Scientist: A tyrosine on one of the target's strands offers a binder both an aromatic ring and a hydroxyl group. The target is a pyridoxamine 5'-phosphate oxidase N-terminal domain-containing protein from Lactobacillaceae, and its partner here is a 71-residue minibinder.

Target sequence: MAKLLENNTLNELQTQVFNEAMTYVATVDEQGNPQLAPKGSLKVLDDKHLIFIEYSYGHTYENIKANGKVAASAWGLESKKAFRVEGKATLQKDTDFANEYLAGTGRENDVVTIIEIERIYALN

Starting binder: SKEKEYIKKAVEALKEAGKESPAKGAIAMAQVVDDHDALLFENGDKEAIDLLYKDPFEFFRKHFGVEVDDD

Modelled complex:
Amino acid sequence: MAKLLENNTLNELQTQVFNEAMTYVATVDEQGNPQLAPKGSLKVLDDKHLIFIEYSYGHTYENIKANGKVAASAWGLESKKAFRVEGKATLQKDTDFANEYLAGTGRENDVVTIIEIERIYALN
Amino acid sequence: SKEKEYIKKAVEALKEAGKESPAKGAIAMAQVVDDHDALLFENGDKEAIDLLYKDPFEFFRKHFGVEVDDD
């Protein structure tokens, strides 16, 4: 069902889907325990990166801090297209980028999570 | 239900993949969720699809039985 695409950069449709859809992120801890999190702030930063704001600091945050391995899926209700990104997440707090990104959001003291896209799958 | 039994078997496979590497575990979890959601959309399960978009935290807690972080 899922089909690995030949490149790891988002096209226009994939960008639309990740920006419009309810997106969820999958992670795992070092003992193999899985975690699933809807991330409502997730959107496309550029064609090689997804971004979301971390403010709950739960297991997804701890797993990303420990190993950085993530998958993120988006199911576009209007487009009826779905994609999965697999990649490496990094956290930023109090960096120039994070401060600029968070300015005016109400989350100025929170963490920015950036996912570097390694693989893109078409799910339908 | 058969849905819950599928999820249970998949969760056991996730733990094995996660022991091998965190990347494999995260991918396996995403695959389980993607397969489940694809069936919801294919079958036109309007109540489940509406819950996914209206309250995704409750949707994942109800259907997958894993802890779901707040957004």

Colleague: That residue is the target's Tyr24. All the complexes we discuss are computer models, so the structures and the binding outcomes drawn from them are predicted, not measured. Each design is made from, and compared with, the best so far, which we call the baseline.

Scientist: What does G18E do? Gly18, in the binder's first helix, only grazes the target's Val28 and Gly32.

Colleague: It is predicted to be deleterious, so glycine stays. No reliable bound arrangement emerges, though a long, charged side chain may be hard to accommodate so near the target.

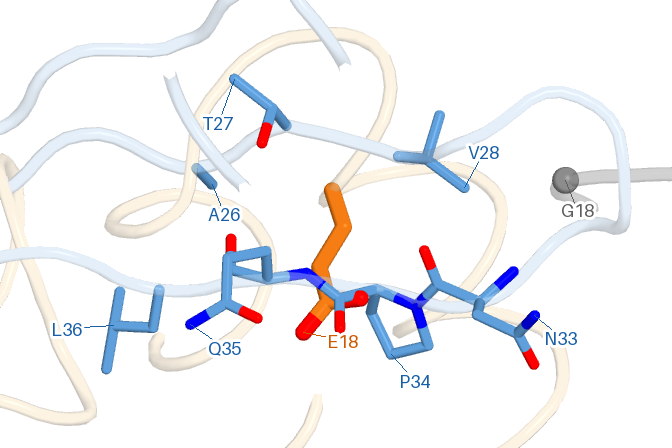
G18E overlaid on the baseline's pose, with the old residue gray, the new one orange and target residues, including Val28, Asn33 and Pro34, blue. The close-ups each come from a single predicted structure, whose polar contacts are dashed; the text follows the consensus of the predictions, so the two can differ.

Scientist: In helix 2, the binder's Pro22 rests against the target's Asn67 and Lys69. How does P22W fare?

Colleague: This mutation is expected to reduce affinity and is set aside. The binder's placement becomes uncertain. Perhaps the spot suits proline's compact, rigid ring better than a bulky indole.

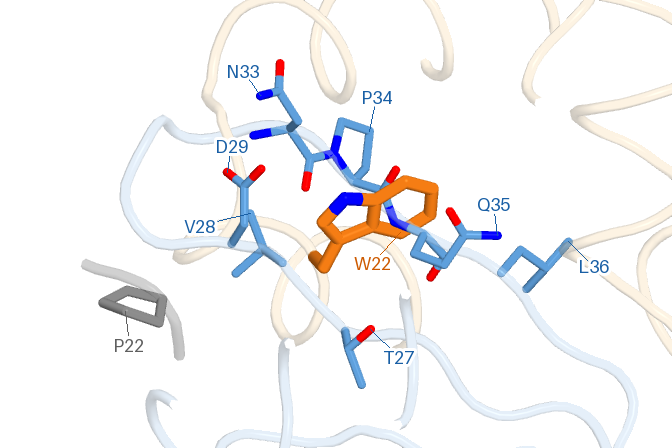
P22W overlaid on the baseline's pose, with target residues including Val28, Asp29 and Pro34.

Scientist: And A26K? One turn along, the binder's Ala26 touches the target's Thr27 and Val70.

Colleague: The prediction is deleterious, and we keep alanine. Lysine's contacts can't be assigned with confidence, but a space that fits a methyl group probably has little room for a long, charged chain.

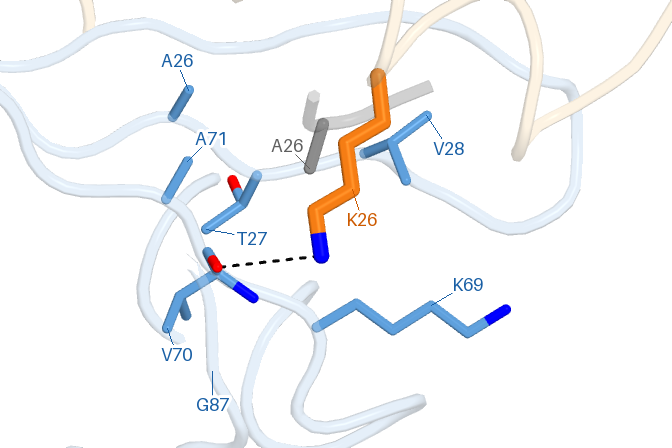
A26K among the target's Thr27, Lys69 and Val70.

Scientist: Tyr53, in binder helix 3, lies against the target's Leu77 and hydrogen-bonds to the backbone of Trp75 and Leu77. What about Y53F?

Colleague: Affinity is expected to fall, so tyrosine remains. There is no dependable model of this complex. Since the mutation removes only the hydroxyl, losing those hydrogen bonds is the likely cost.

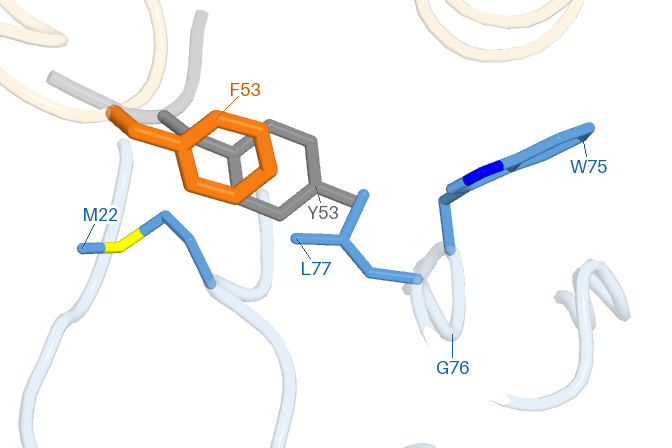
Y53F beside the target's Trp75, Gly76 and Leu77.

Scientist: In the binder's tail loop, Glu67 touches and hydrogen-bonds to the target's His59, while its backbone bonds to the target's Gln35. What happens with E67P?

Colleague: It is predicted to be beneficial and becomes the baseline. Binder Pro67 and Asp69 both form backbone-to-backbone hydrogen bonds with target Leu36, and binder Tyr53 gains contact with target Ala21. Binder Asp71 lets go of target Gly40 and Ser41. Proline restricts backbone rotation, so it may hold the loop in a shape that pairs with the target's strand.

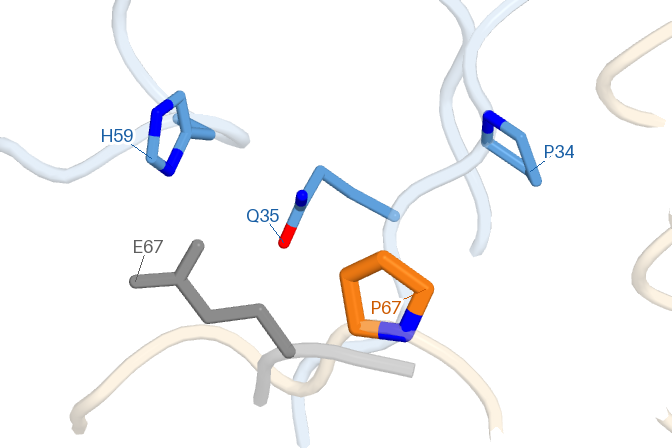
E67P near the target's Pro34, Gln35 and His59.

Scientist: Asp34, in binder helix 2, hydrogen-bonds to the target's Tyr24 and Ser73, forms a salt bridge with its Arg84 and touches its Leu123. How does D34Y compare?

Colleague: A large drop in affinity is expected, and aspartate stays. The design has no trustworthy bound position. Tyrosine lacks the charge to pair with arginine and is probably too large for this polar network.

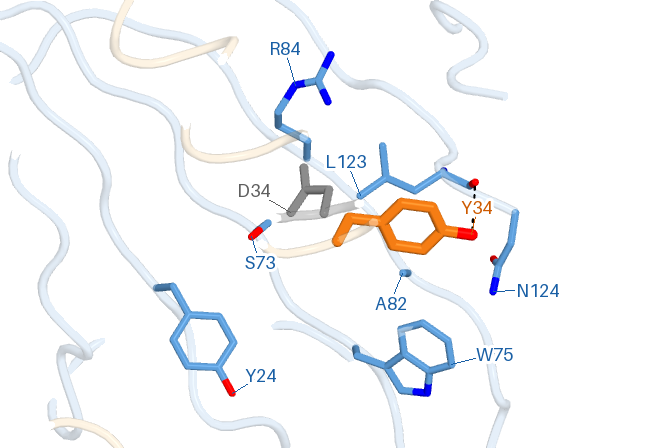
D34Y with the target's Tyr24, Ser73, Arg84 and Leu123.

Scientist: Back in the loop, what of D69L? Besides its backbone bond to target Leu36, binder Asp69 contacts the target's Ala37, Gly58, His59 and Thr60. It hydrogen-bonds to the backbone of the latter two and to the threonine's side chain.

Colleague: That is predicted to be strongly deleterious, so the baseline stands. Where leucine would sit is unclear, but its side chain cannot accept hydrogen bonds, which plausibly leaves the tail without an anchor.

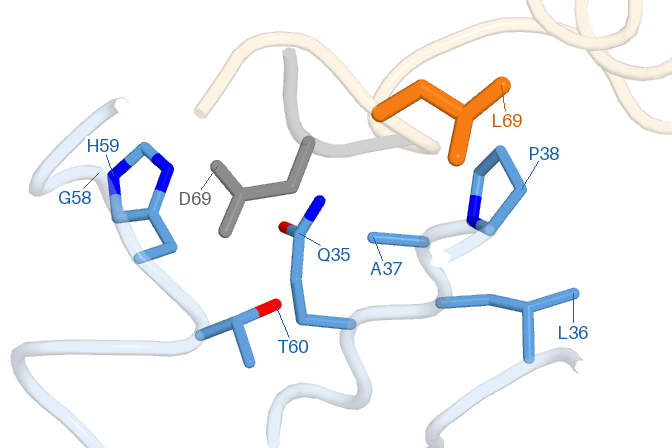
D69L alongside the target's Leu36, Gly58, His59 and Thr60.

Scientist: Leu14, in binder helix 1, touches target Pro34 in the starting design but has no consistent target contact in this baseline. What does L14A do?

Colleague: It is expected to enhance affinity greatly, making L14A/E67P the baseline. Alanine has no consistent target contact either. Elsewhere, binder Phe64 meets target Leu36, while binder Asp69 loses its contacts with target Gly58 and His59. These shifts don't explain so large a gain. A smaller side chain might let the binder's helices settle differently.

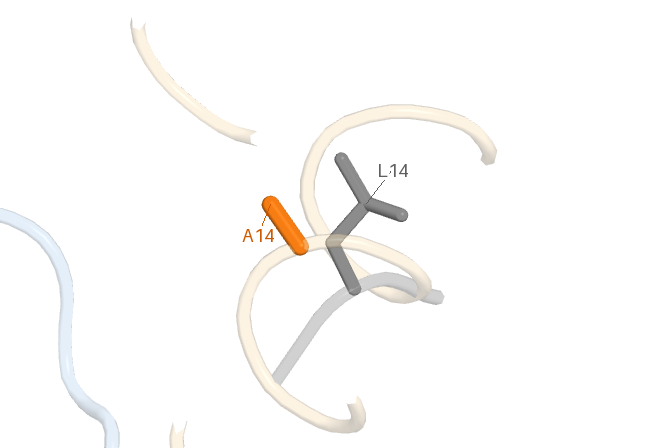
L14A, with no target residue near enough to be drawn.

Scientist: Phe60, in binder helix 4, nestles against the target's Tyr24, Leu36 and Pro38. What is the prediction for F60W?

Colleague: Strongly deleterious, so phenylalanine is retained. Of those partners, tryptophan keeps only Tyr24, and binder Phe64 also loses target Leu36. Binder Asp69 regains target His59 and binder Asp71 forms a salt bridge with target Lys39, apparently without compensating. The larger ring seems to disrupt a closely fitted hydrophobic patch.

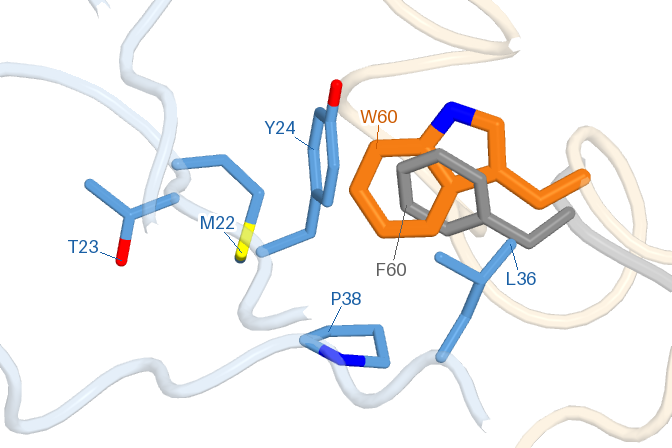
F60W with the target's Met22, Tyr24, Leu36 and Pro38.

Scientist: On the same helix, binder Pro56 sits against the target's Met22 and Pro38. How about P56S?

Colleague: It is expected to reduce affinity sharply and isn't carried forward. The modelled complex is too uncertain to read. Small, polar serine probably replaces neither the ring's nonpolar contact nor its rigidity.

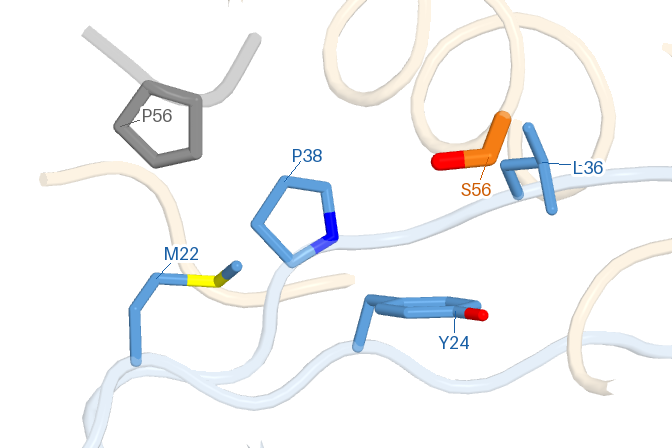
P56S overlaid on the baseline's pose, near the target's Met22 and Pro38.

Scientist: The binder's loop residue Val66 touches the target's Pro34 and Leu36. Where does V66L land?

Colleague: It is predicted to be deleterious, and valine stays. Leucine keeps Leu36 but loses Pro34. Binder Pro67 and Val68 lose their contacts with target Leu36, and binder Asp69 loses a hydrogen bond to target Gln35, although the tail gains bonds to target His59 and Ser56. The longer side chain may push the loop off the strand.

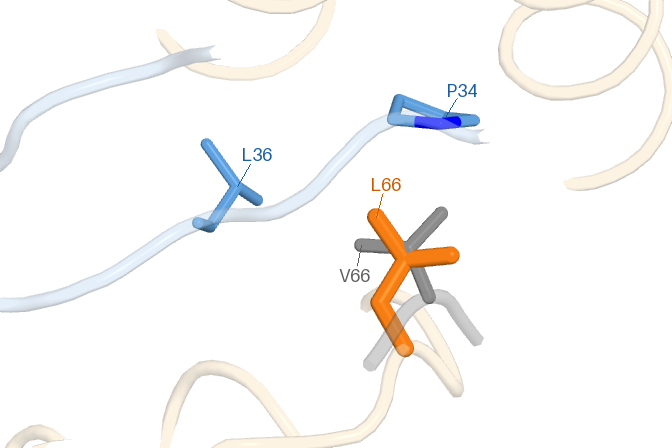
V66L next to the target's Pro34 and Leu36.

Scientist: In helix 2, the backbone of binder Ala30 hydrogen-bonds to target Tyr24. What follows from A30M?

Colleague: Lower affinity is expected, so we keep alanine. Methionine reaches the target's Tyr24, Val25, Ala26, Ala71, Ala72, Ser73 and Arg84, yet binder Asp34 loses its hydrogen bond to that tyrosine. The added contact may come at the price of crowding the polar network.

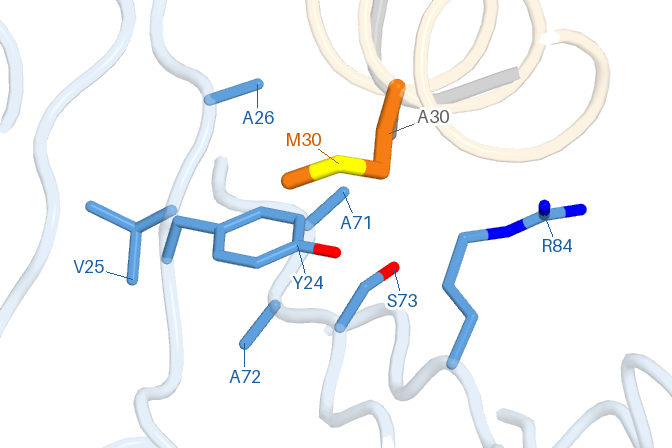
A30M among the target's Tyr24, Ala26, Ala71, Ser73 and Arg84.

Scientist: Farther along that helix, binder Asp37 leans on target Trp75 in the baseline. What about D37V?

Colleague: This mutation is predicted to be beneficial, and the baseline becomes L14A/D37V/E67P. Valine still touches Trp75. Binder Asp34 and Tyr53 now pack against that tryptophan too, and Asp34 hydrogen-bonds to it. A nonpolar neighbour likely suits the indole better than a carboxylate, which is costly to shield from water.

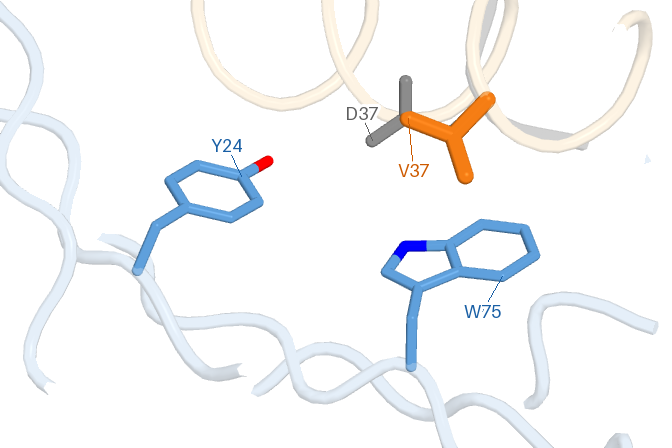
D37V beside the target's Trp75 and Tyr24.

Scientist: Binder Pro22 still contacts the target's Asn67 and Lys69. How does P22I do?

Colleague: It is expected to reduce affinity substantially, so proline remains. Isoleucine keeps both partners and adds target Glu30, but binder Lys15 loses a hydrogen bond to target Asn33, and binder Ala26 parts from target Val70. Together with P22W, this suggests that proline's size or backbone constraint helps seat this end of the helix.

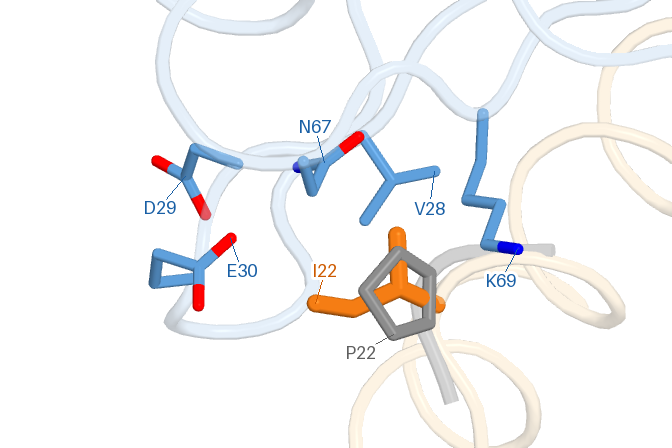
P22I near the target's Glu30, Asn67 and Lys69.

Scientist: Next door, binder Ala23 touches target Lys69. What does A23R bring?

Colleague: The prediction is neutral, and the baseline is unchanged. Arginine keeps that contact and forms a salt bridge with target Glu86, but also approaches target Arg119. Attraction and repulsion may roughly cancel.

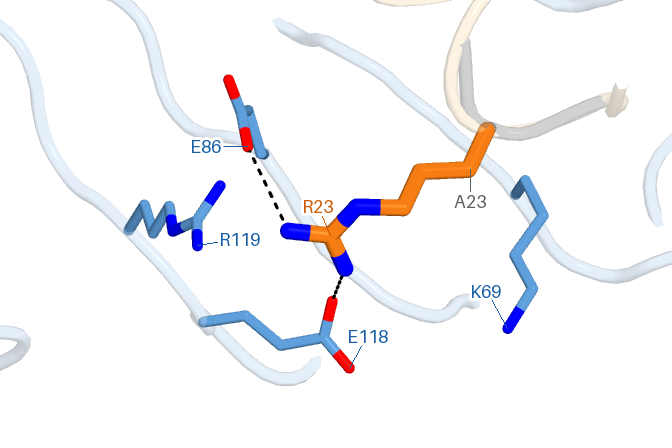
A23R with the target's Lys69, Glu86 and Arg119.

Scientist: Val33, in the middle of binder helix 2, meets the target's Tyr24 and Leu36. And V33W?

Colleague: It is predicted to be highly deleterious and is dropped. Tryptophan keeps both partners, and binder Leu52 gains contact with Tyr24. However, binder Ala30 and Asp34 lose their hydrogen bonds to that tyrosine, and Asp34 no longer packs against target Trp75. The bulk probably distorts the fit around the tyrosine.

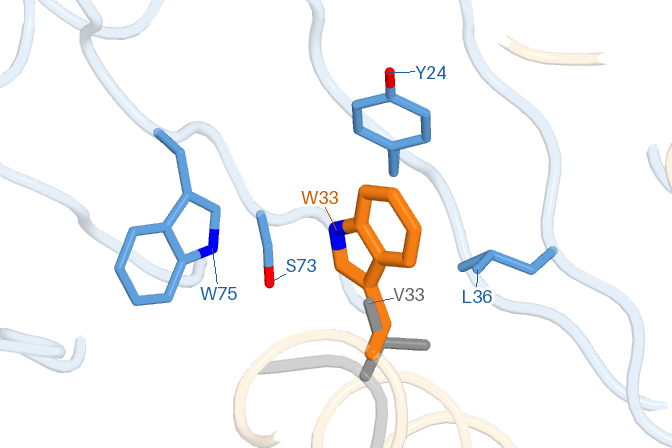
V33W among the target's Tyr24, Leu36, Ser73 and Trp75.

Scientist: On the same helix, binder Ile27 lies against target Glu86. What is expected of I27R?

Colleague: Essentially no change in predicted affinity, so isoleucine stays. Arginine keeps the contact and adds a salt bridge to Glu86, while coming close to target Arg119. As with A23R, the neighbouring positive charge may offset the gain.

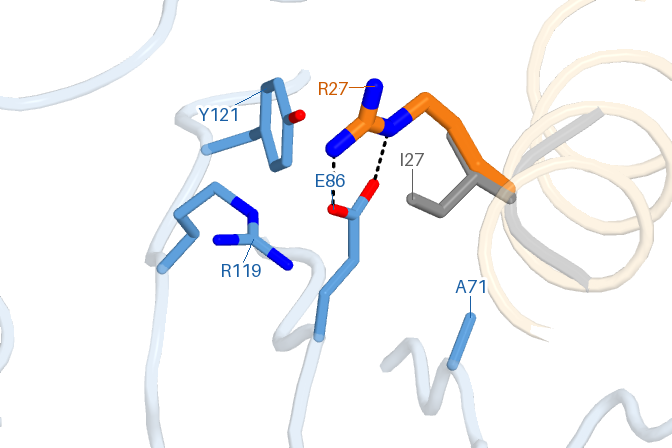
I27R near the target's Glu86 and Arg119.

Scientist: In the loop, binder Pro67 shares a backbone hydrogen bond with target Leu36. How does P67A compare?

Colleague: It is predicted to be deleterious, and proline is kept. Alanine preserves that bond, but binder Ala30 loses its bond to target Tyr24, and binder Asp34 loses its contacts with target Trp75. Proline outranks both glutamate and alanine here, which points to rigidity, though the link to those distant losses is unclear.

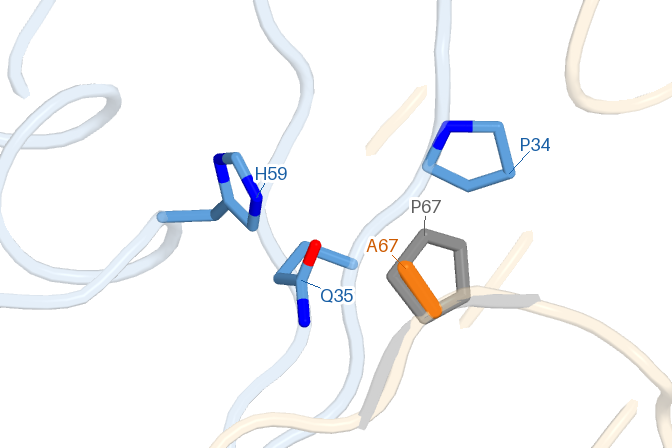
P67A beside the target's Pro34, Gln35 and His59.

Scientist: What about P56A? Binder Pro56, in helix 4, still rests on the target's Met22 and Pro38.

Colleague: A steep loss of affinity is expected, leaving the baseline as it is. No convincing bound arrangement appears. Since alanine and serine both fare poorly, serine's polarity is unlikely to be the whole explanation, and the proline ring itself seems to matter.

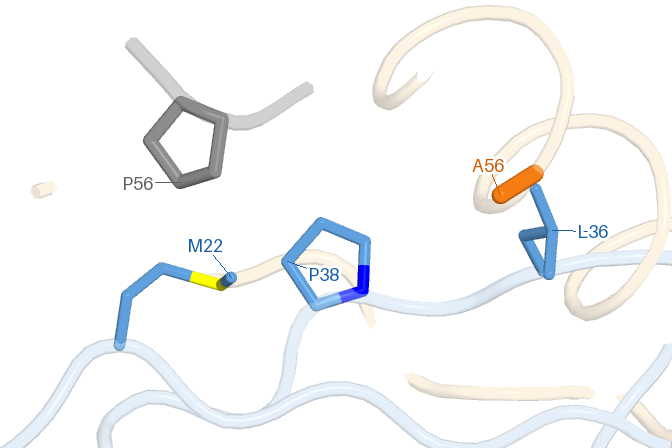
P56A overlaid on the baseline's pose, with the target's Met22, Leu36 and Pro38.

Scientist: Which design comes out best overall?

Colleague: L14A/D37V/E67P, which has a confidently modelled interface and is predicted to bind far better than the start.

Its sequence is: SKEKEYIKKAVEAAKEAGKESPAKGAIAMAQVVDDHVALLFENGDKEAIDLLYKDPFEFFRKHFGVPVDDD

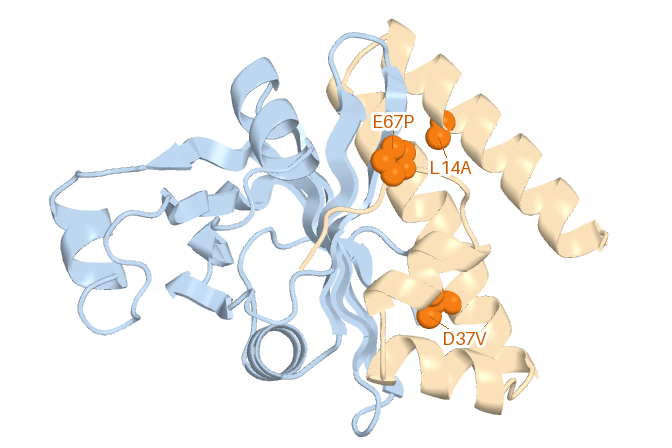
The whole final complex, with the target pale blue, the binder pale orange and the side chains changed by L14A/D37V/E67P as orange spheres.

Scientist: So what does this target want from a binder?

Colleague: The predictions favor a close fit around the target's Tyr24, Leu36 and Trp75. On the binder, that means aspartate at 34 for hydrogen bonds and the salt bridge to target Arg84, flanked by compact Ala30 and Val33. Nonpolar Val37 suits the target's tryptophan, and binder Tyr53 supplies a hydroxyl to the backbone nearby. Binder Pro56 and Phe60 cover the hydrophobic patch around target Met22 and Pro38.

In the binder's tail, they favor Val66 and rigid Pro67 along the target's strand, with Asp69 bonding to target Thr60. Elsewhere on the binder they prefer small residues: Ala14, Gly18, Pro22 and Ala26.

They argue against enlarging these closely fitted side chains, even when that adds contacts, and against replacing the interface prolines or removing the polar anchors. Arginines placed near target Glu86 bring no predicted gain, probably because target Arg119 is so close.